User: The target is an Apea-like HEPN domain-containing protein from Sphingomonadales.

Target sequence: MPHVEQHRGHIIAREKLPDDYPTNAHSAQFWEELGRTVAVFGFLEEMLGKAIFALTGMKEFDPDADPDALSEWIKTLEKTLTDQLGGLLFAYKKALAENDKTKGQDYEGLIDNLMNAKDIRNVLCHGSWGKPDDQGKTLPKFVNRKLAVFETLVDIDFLRATRKAVVGLACDVLDTVTSLGFQFPGSESPGQVIWPKQMNPPQGGE

Starting minibinder sequence: MTEKEREDNARYARMTEMLIRFFGMPDEILEALMKLDPLAGLVLAMFYLMHVLKPPKETFEEFAKENLPKAEKFAEKIRQ

Predicted structure:
């Protein structure tokens, strides 16, 4: 039975907020794991951009035979350098399909995994974090553009597994370029591998 | 120089800076590229970045000496 008295709005008492509100409900370790996981997506985006550049630039450019090819490459790079993860994945898929050395190979699994990672990245970056349950799990409040609700409980183990998977995807993206005999700038001369294909350093017995 | 040409040149110069910094190349290379015609500089930067992705490599100065005329030819063709 509703009462007739009108509800009044509430104003947060700023002087009474707990320290670190509203993030104070989770441990420092949870936020460290979240921050590290989000940072790895930035690394993935960097690797995608560099891979797109390498894959699209492998062709021979001849100003007399096809002057439009270079102009088209410039337009592609301009878009790629300003796009977000979704646009980078579209450009990467296209680059793999059009490169003479990678076309005809099956990258469907890699692309699917990258698209799933993009969806998780959106939840982790844009979701709202409520209080964790007794097991340290939180259901972040997030609705995607298709109005689907995110339904996975997130804890420290989920974040660690996600971070490990995204590092693996970044390595897989690098492999699509370095397996063709290319290396990425930013390594020490003479074009050292940015990191080994194995995630751990070599162990004794050298 | 028309307003469109000035706007295009600014865009080419910005894109050159973005590429050089994105790939972590030395500021000296960016400074040298910024002294060139902006579209030729962009083309030279794109070619140089692809060149250093494949060993062996030469210095930027050596590469630019041999390849700037080609980049300028591309820039003229693109502007047509």

Model: All structures and binding changes described here are computational predictions, not experimental observations.

User: What does Leu39→Pro/Phe74→Trp do, in binder helices 3 and 4?

Model: Predicted binding is essentially unchanged, so the starting design remains the parent. Pro39 loses leucine's faint contact with target Ile74, while the larger Trp74 keeps phenylalanine's partners and adds target Pro67. Elsewhere, binder residues 24 to 26 reach target Trp195, but some packing on target Trp73, Leu77 and Leu81 disappears.

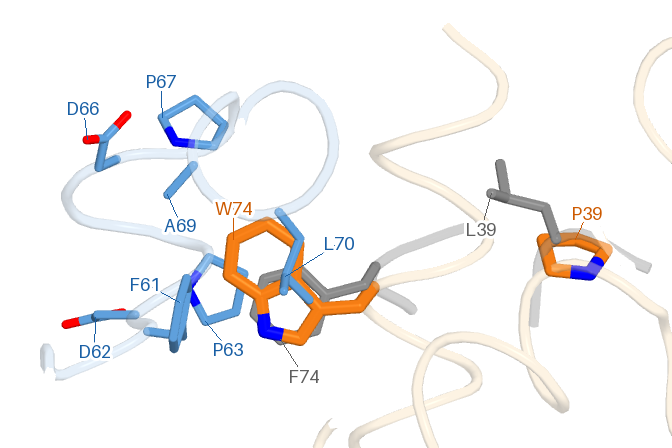
Leu39→Pro/Phe74→Trp, with old side chains in gray, new ones in orange and target residues, including Phe61, Pro63, Pro67 and Leu70, in blue. Throughout, dashed lines are the polar contacts of just the one model drawn; the description keeps to bonds found in a majority of the models.

User: What about Met50→Glu/Lys57→Met, in helix 3 and the following loop?

Model: This variant ties with the parent in silico and is set aside. Glu50 gives up methionine's packing on target Phe53, Trp73 and Phe182 but hydrogen-bonds to the backbone of target Met58. Met57 reaches target Ile194 and Pro196, where lysine had no lasting partner, so gains may offset losses.

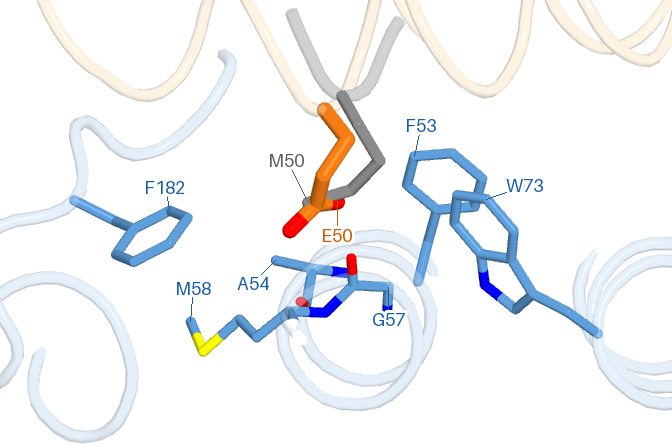
Met50→Glu beside target Phe53, Met58, Trp73 and Phe182.

User: How does Phe23→Gln/Leu49→Phe fare, in helices 1 and 3?

Model: It comes out level in the prediction, and the parent stays. Gln23 loses the ring's contacts with target Phe53 and Pro185 and gains a backbone hydrogen bond to target Trp195. Phe49 keeps target Phe53 and adds Pro185, perhaps covering the vacated surface.

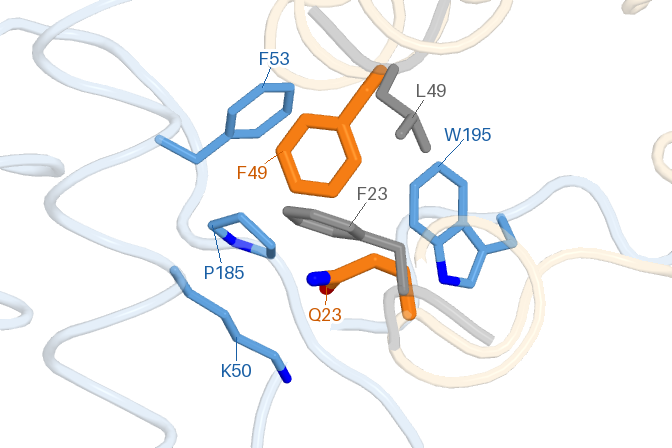
Phe23→Gln/Leu49→Phe with target Lys50, Phe53, Pro185 and Trp195.

User: And Leu49→Val/Leu53→Ala, both in helix 3?

Model: This variant outperforms the parent in silico and replaces it. Val49 still rests on target Phe53. Ala53 keeps the backbone hydrogen bond with target Gln183 but loses leucine's packing on target Phe53, Ala54, Phe182 and Phe184. Meanwhile, binder Met46 gains target Phe53, and binder Leu19 moves from target Leu81 to Leu77. Smaller side chains may let the helices settle differently, though neither mutation can be credited alone.

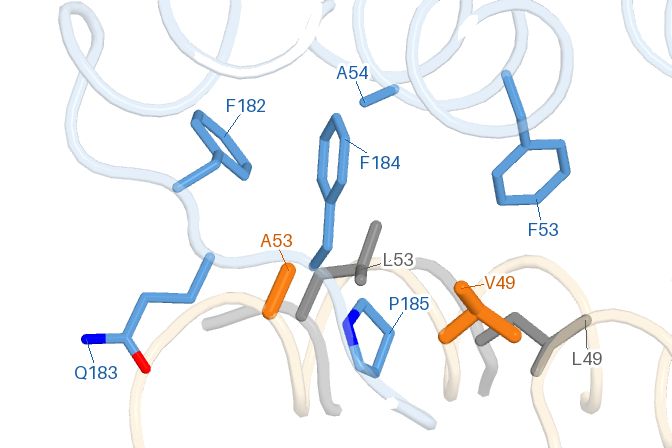
Leu49→Val/Leu53→Ala near target Phe53, Phe182, Gln183 and Phe184.

User: What happens with Met46→Ile/Met50→Arg in the same helix?

Model: Predicted binding is reduced, so neither mutation is kept. Ile46 loses target Phe53. Arg50 hydrogen-bonds to the backbone of target Gly57 and Lys59, but abandons much of methionine's packing, including target Trp73 and Phe182. Thinner coverage of these aromatic rings is a plausible cost.

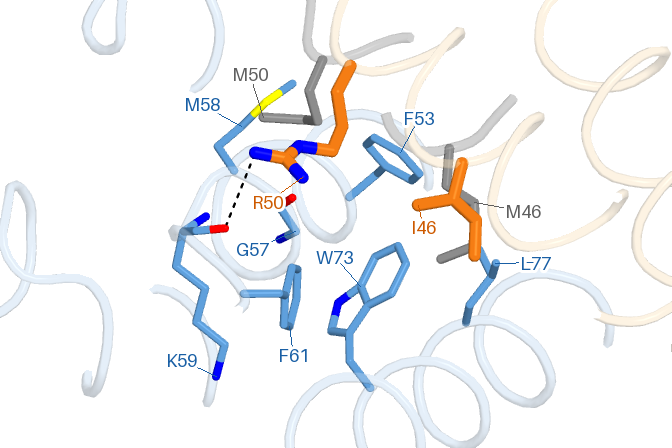
Met46→Ile/Met50→Arg among target Phe53, Gly57, Lys59 and Trp73.

User: What does Met46→Ile do alone?

Model: It comes out far behind in the prediction and is dropped. The parent's Met46 lies against target Phe53, Trp73, Ile74 and Leu77, and a side chain that branches near the backbone may fit poorly there. No reliable arrangement of the complex emerges, so contacts cannot explain why the setback is larger without Arg50.

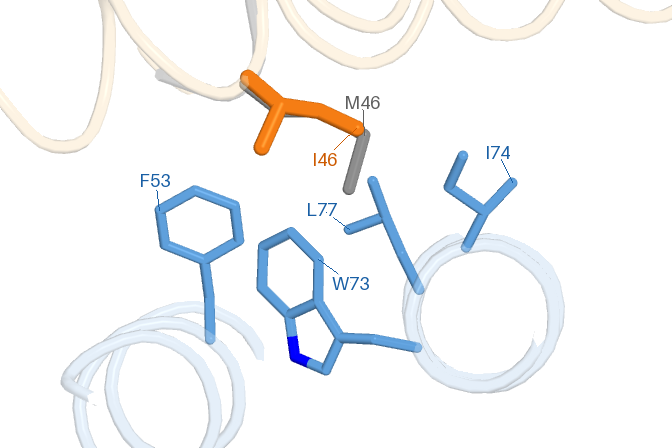
Met46→Ile with target Phe53, Trp73, Ile74 and Leu77.

User: How about Lys70→Glu/Phe74→Trp, in helix 4?

Model: Binding is expected to be about the same, and the parent stands. Binder position 70 only grazes target Phe61 with either charge. Trp74 again adds target Pro67, with no evident benefit to the variant.

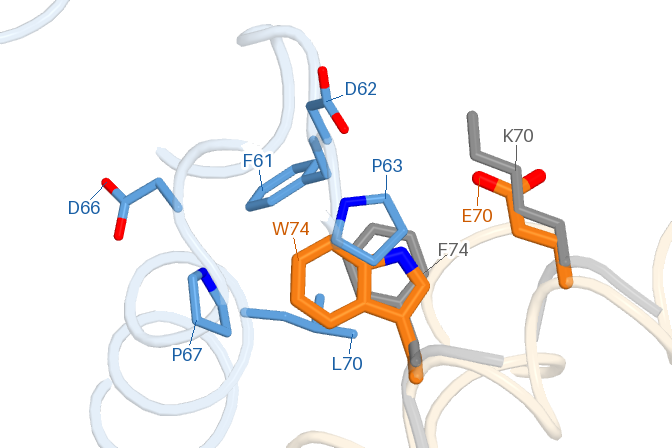
Lys70→Glu/Phe74→Trp beside target Phe61, Pro63, Pro67 and Leu70.

User: What about Met25→Leu/Ala53→Leu, in the loop after helix 1 and in helix 3?

Model: Predicted binding is improved, making this the parent. Leu25 touches target Trp195, as methionine did. The restored Leu53 keeps the backbone bond to target Gln183 and adds packing on target Ala54, Phe182 and Pro185. Burying that nonpolar surface may help, but the two mutations' effects are not separated.

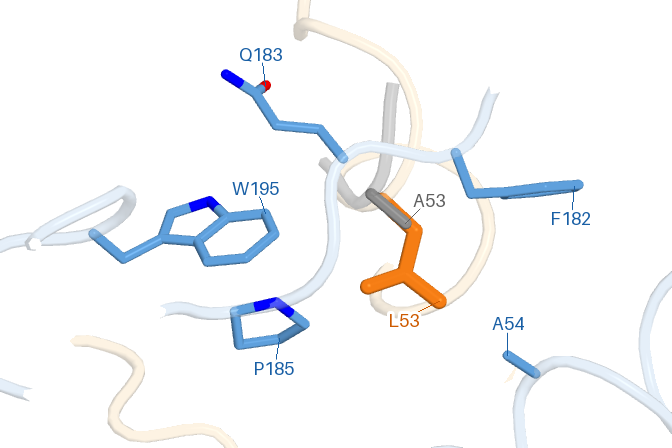
Ala53→Leu near target Ala54, Phe182, Gln183 and Pro185.

User: How does Phe22→Asp/Phe74→His compare, in helices 1 and 4?

Model: It roughly matches the parent in silico and is not adopted. Asp22 keeps a backbone hydrogen bond to target Lys50 but loses the ring's packing on target Glu46, Gly49, Lys50 and Leu81. His74 lets go of target Phe61, Asp62, Pro63 and Leu70, and the binder shifts. The contacts do not explain why so much loss is tolerated.

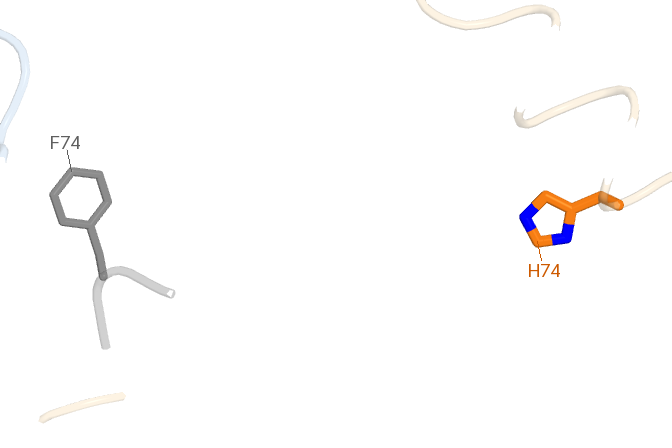
Phe74→His, with the old binder overlaid on the new pose and no target residue near enough to draw.

User: And Phe22→His/Met46→Trp?

Model: This variant is expected to be a much weaker binder and is discarded. It cannot be placed on the target with confidence, so its contacts are unknown. Tryptophan may be too bulky for methionine's space beside target Phe53 and Trp73, although His22 could contribute too.

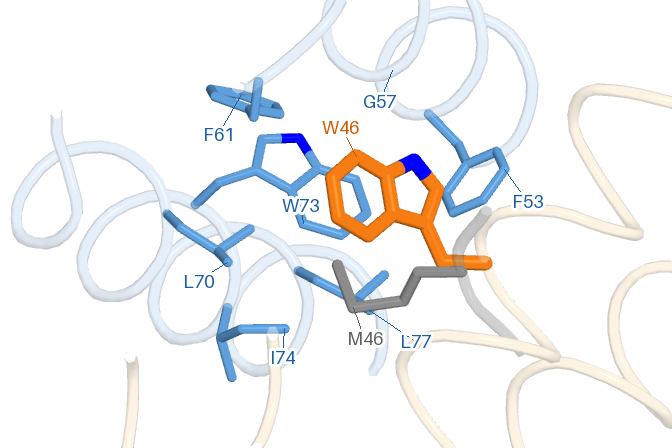
Met46→Trp among target Phe53, Trp73, Ile74 and Leu77.

User: What does Met15→Leu/Val52→Arg do, in helices 1 and 3?

Model: Predicted binding hardly moves, so the parent is retained. Leu15 keeps target Glu78 but no longer reaches target Ile74 or Leu77, and Arg52 loses valine's contact with target Trp195. Those contacts appear dispensable here.

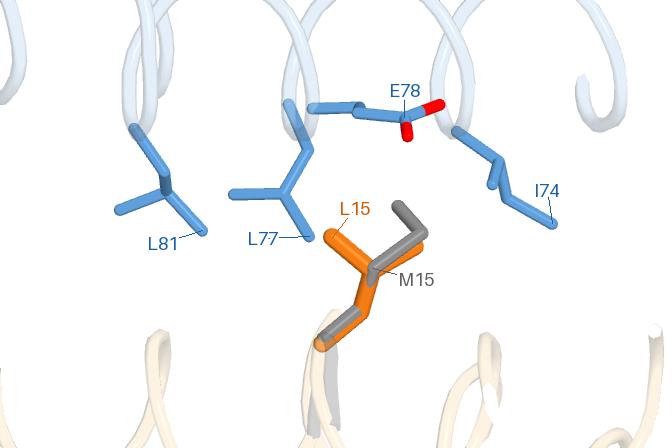
Met15→Leu beside target Ile74, Leu77, Glu78 and Leu81.

User: How does Phe22→Tyr/Lys54→Glu fare, in those same helices?

Model: It underperforms in silico and is left behind. Tyr22 preserves the ring's packing and hydrogen-bonds to the backbone of target Glu46 and Lys50. Glu54 only brushes target Phe182, where the longer lysine lay against the ring. That loss, the charge reversal or the cost of burying a hydroxyl could be responsible.

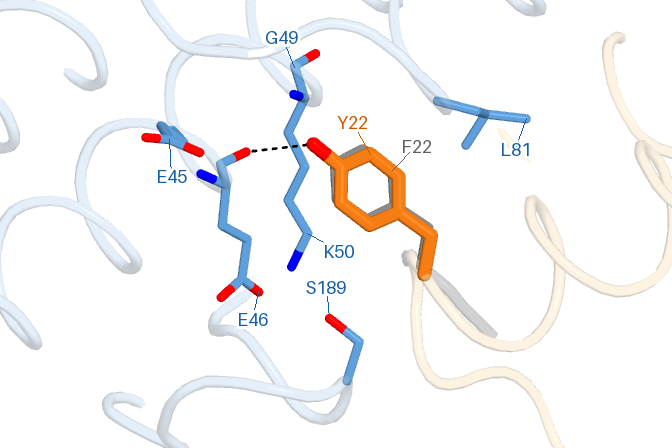
Phe22→Tyr with target Glu46, Gly49, Lys50 and Leu81.

User: What about Met18→His/Met46→Tyr, also in helices 1 and 3?

Model: Predicted binding is sharply reduced, and the parent stays. His18 keeps methionine's contact with target Leu81 and adds a hydrogen bond to its backbone. Tyr46 loses target Ile74, and the binder shifts, pulling its Met15 off Ile74 too. The rigid ring may disturb the fit, though this pair cannot establish that.

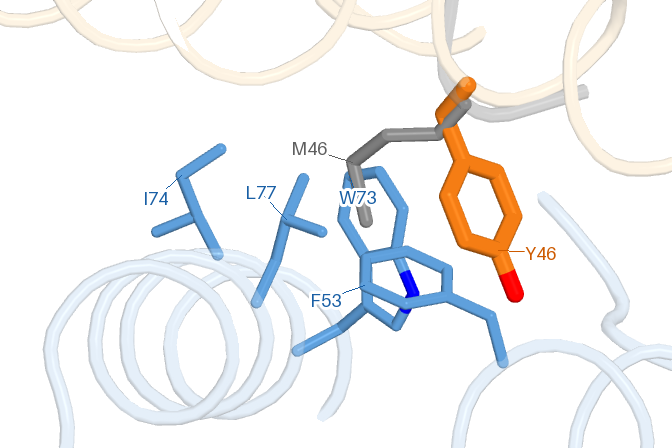
Met46→Tyr near target Phe53, Trp73, Ile74 and Leu77.

User: What happens with Pro55→Gly, in the loop after helix 3?

Model: It comes out ahead in the prediction and becomes the parent. Proline only skimmed target Gln183, and glycine has no lasting target contact, so contacts do not explain the gain. A more flexible backbone might ease strain at the end of the helix.

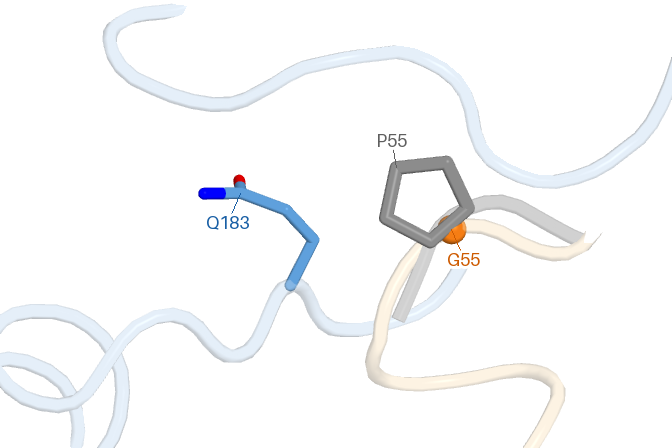
Pro55→Gly beside target Gln183.

User: And Met15→Leu/Leu53→Met?

Model: Predicted binding is effectively unchanged, so neither is carried forward. Met53 keeps leucine's contacts and adds packing on target Phe53, Ala54, Gln183 and Pro185, while Leu15 again loses target Ile74 and Leu77. The effects may cancel, or both may be small.

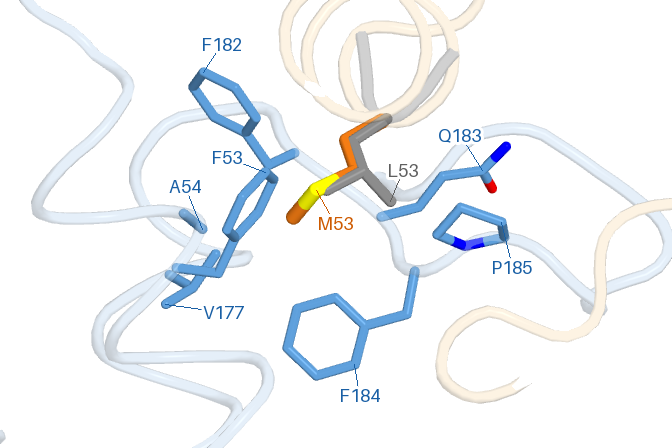
Leu53→Met among target Phe53, Ala54, Phe182, Phe184 and Pro185.

User: What does Met46→Tyr do by itself?

Model: It underperforms by a wide margin in silico and is rejected. Tyr46 gains a hydrogen bond to the backbone of target Met58 but again loses target Ile74, and binder helix 1 rearranges its contacts. Tyrosine alone is therefore enough for a large setback, probably because its ring cannot bend to the site as methionine does.

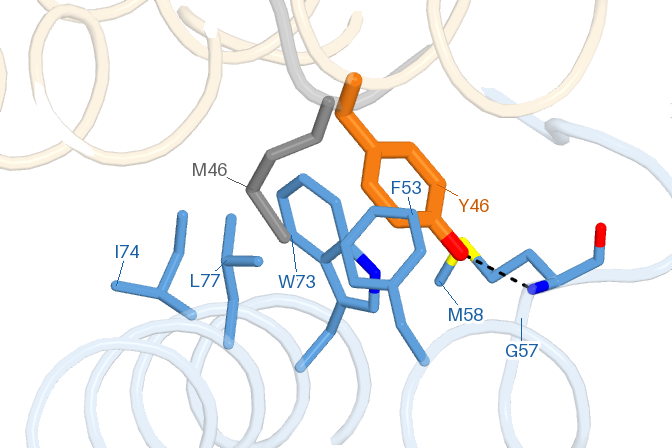
Met46→Tyr with target Phe53, Met58, Trp73, Ile74 and Leu77.

User: How does Phe23→Trp/Phe74→Leu compare?

Model: It draws level in the prediction, leaving the parent in place. Trp23 trades target Pro185 for Phe184 and Trp195. The smaller Leu74 keeps target Pro63 and Leu70 but loses Phe61 and Asp62, again suggesting a tolerant position.

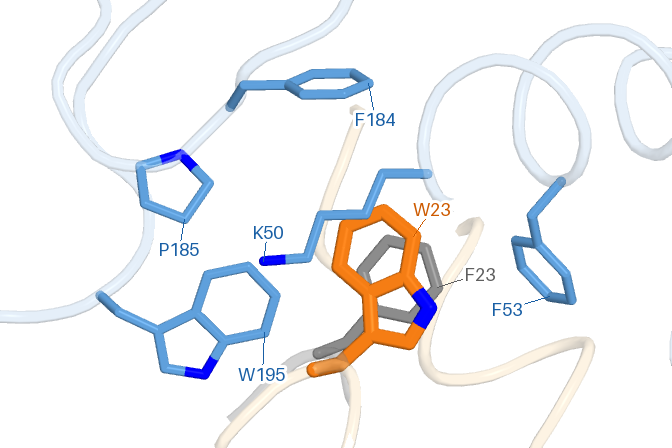
Phe23→Trp near target Lys50, Phe53, Phe184, Pro185 and Trp195.

User: Which design is best overall?

Model: The variant carrying Met25→Leu/Leu49→Val/Pro55→Gly, which is expected to be a much stronger binder than the start and has a confidently predicted interface.

Its sequence: MTEKEREDNARYARMTEMLIRFFGLPDEILEALMKLDPLAGLVLAMFYVMHVLKGPKETFEEFAKENLPKAEKFAEKIRQ

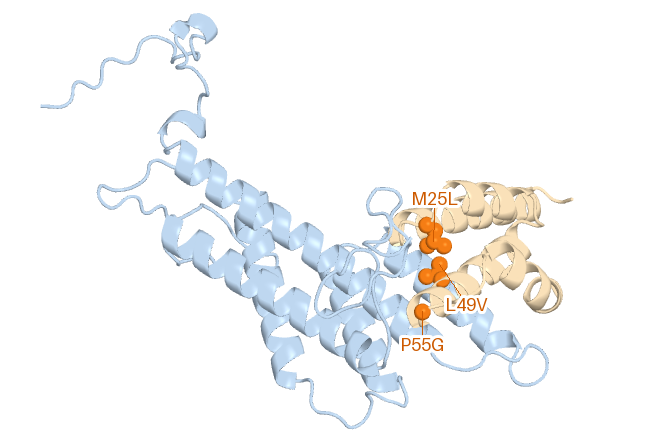
The whole final complex, with the target pale blue, the binder pale orange and side chains that differ from the start as orange spheres.

User: What does this target want from a binder?

Model: The predictions favor nonpolar side chains across target Phe53, Trp73, Ile74 and Leu77. The clearest preference is for flexible, unbranched methionine at binder position 46. Nearby, the best design has Val49, Met50 and Leu53, whose backbone pairs with target Gln183, then Lys54 against target Phe182, though evidence for these comes from paired mutations. Glycine is favored over proline at binder position 55 in its own right.

Binder Met15, Phe22, Phe23 and Phe74 extend the hydrophobic surface, but each can be replaced in some pairing with little predicted change. Binder Arg11 forms a salt bridge with target Glu78, as binder Lys73 and Lys77 do with target Asp64, although no variant tests them.

The predictions argue against isoleucine or large rings at binder position 46, and against combining Tyr22 with Glu54. They also suggest that extra hydrogen bonds are a poor substitute for a good fit at the hydrophobic center.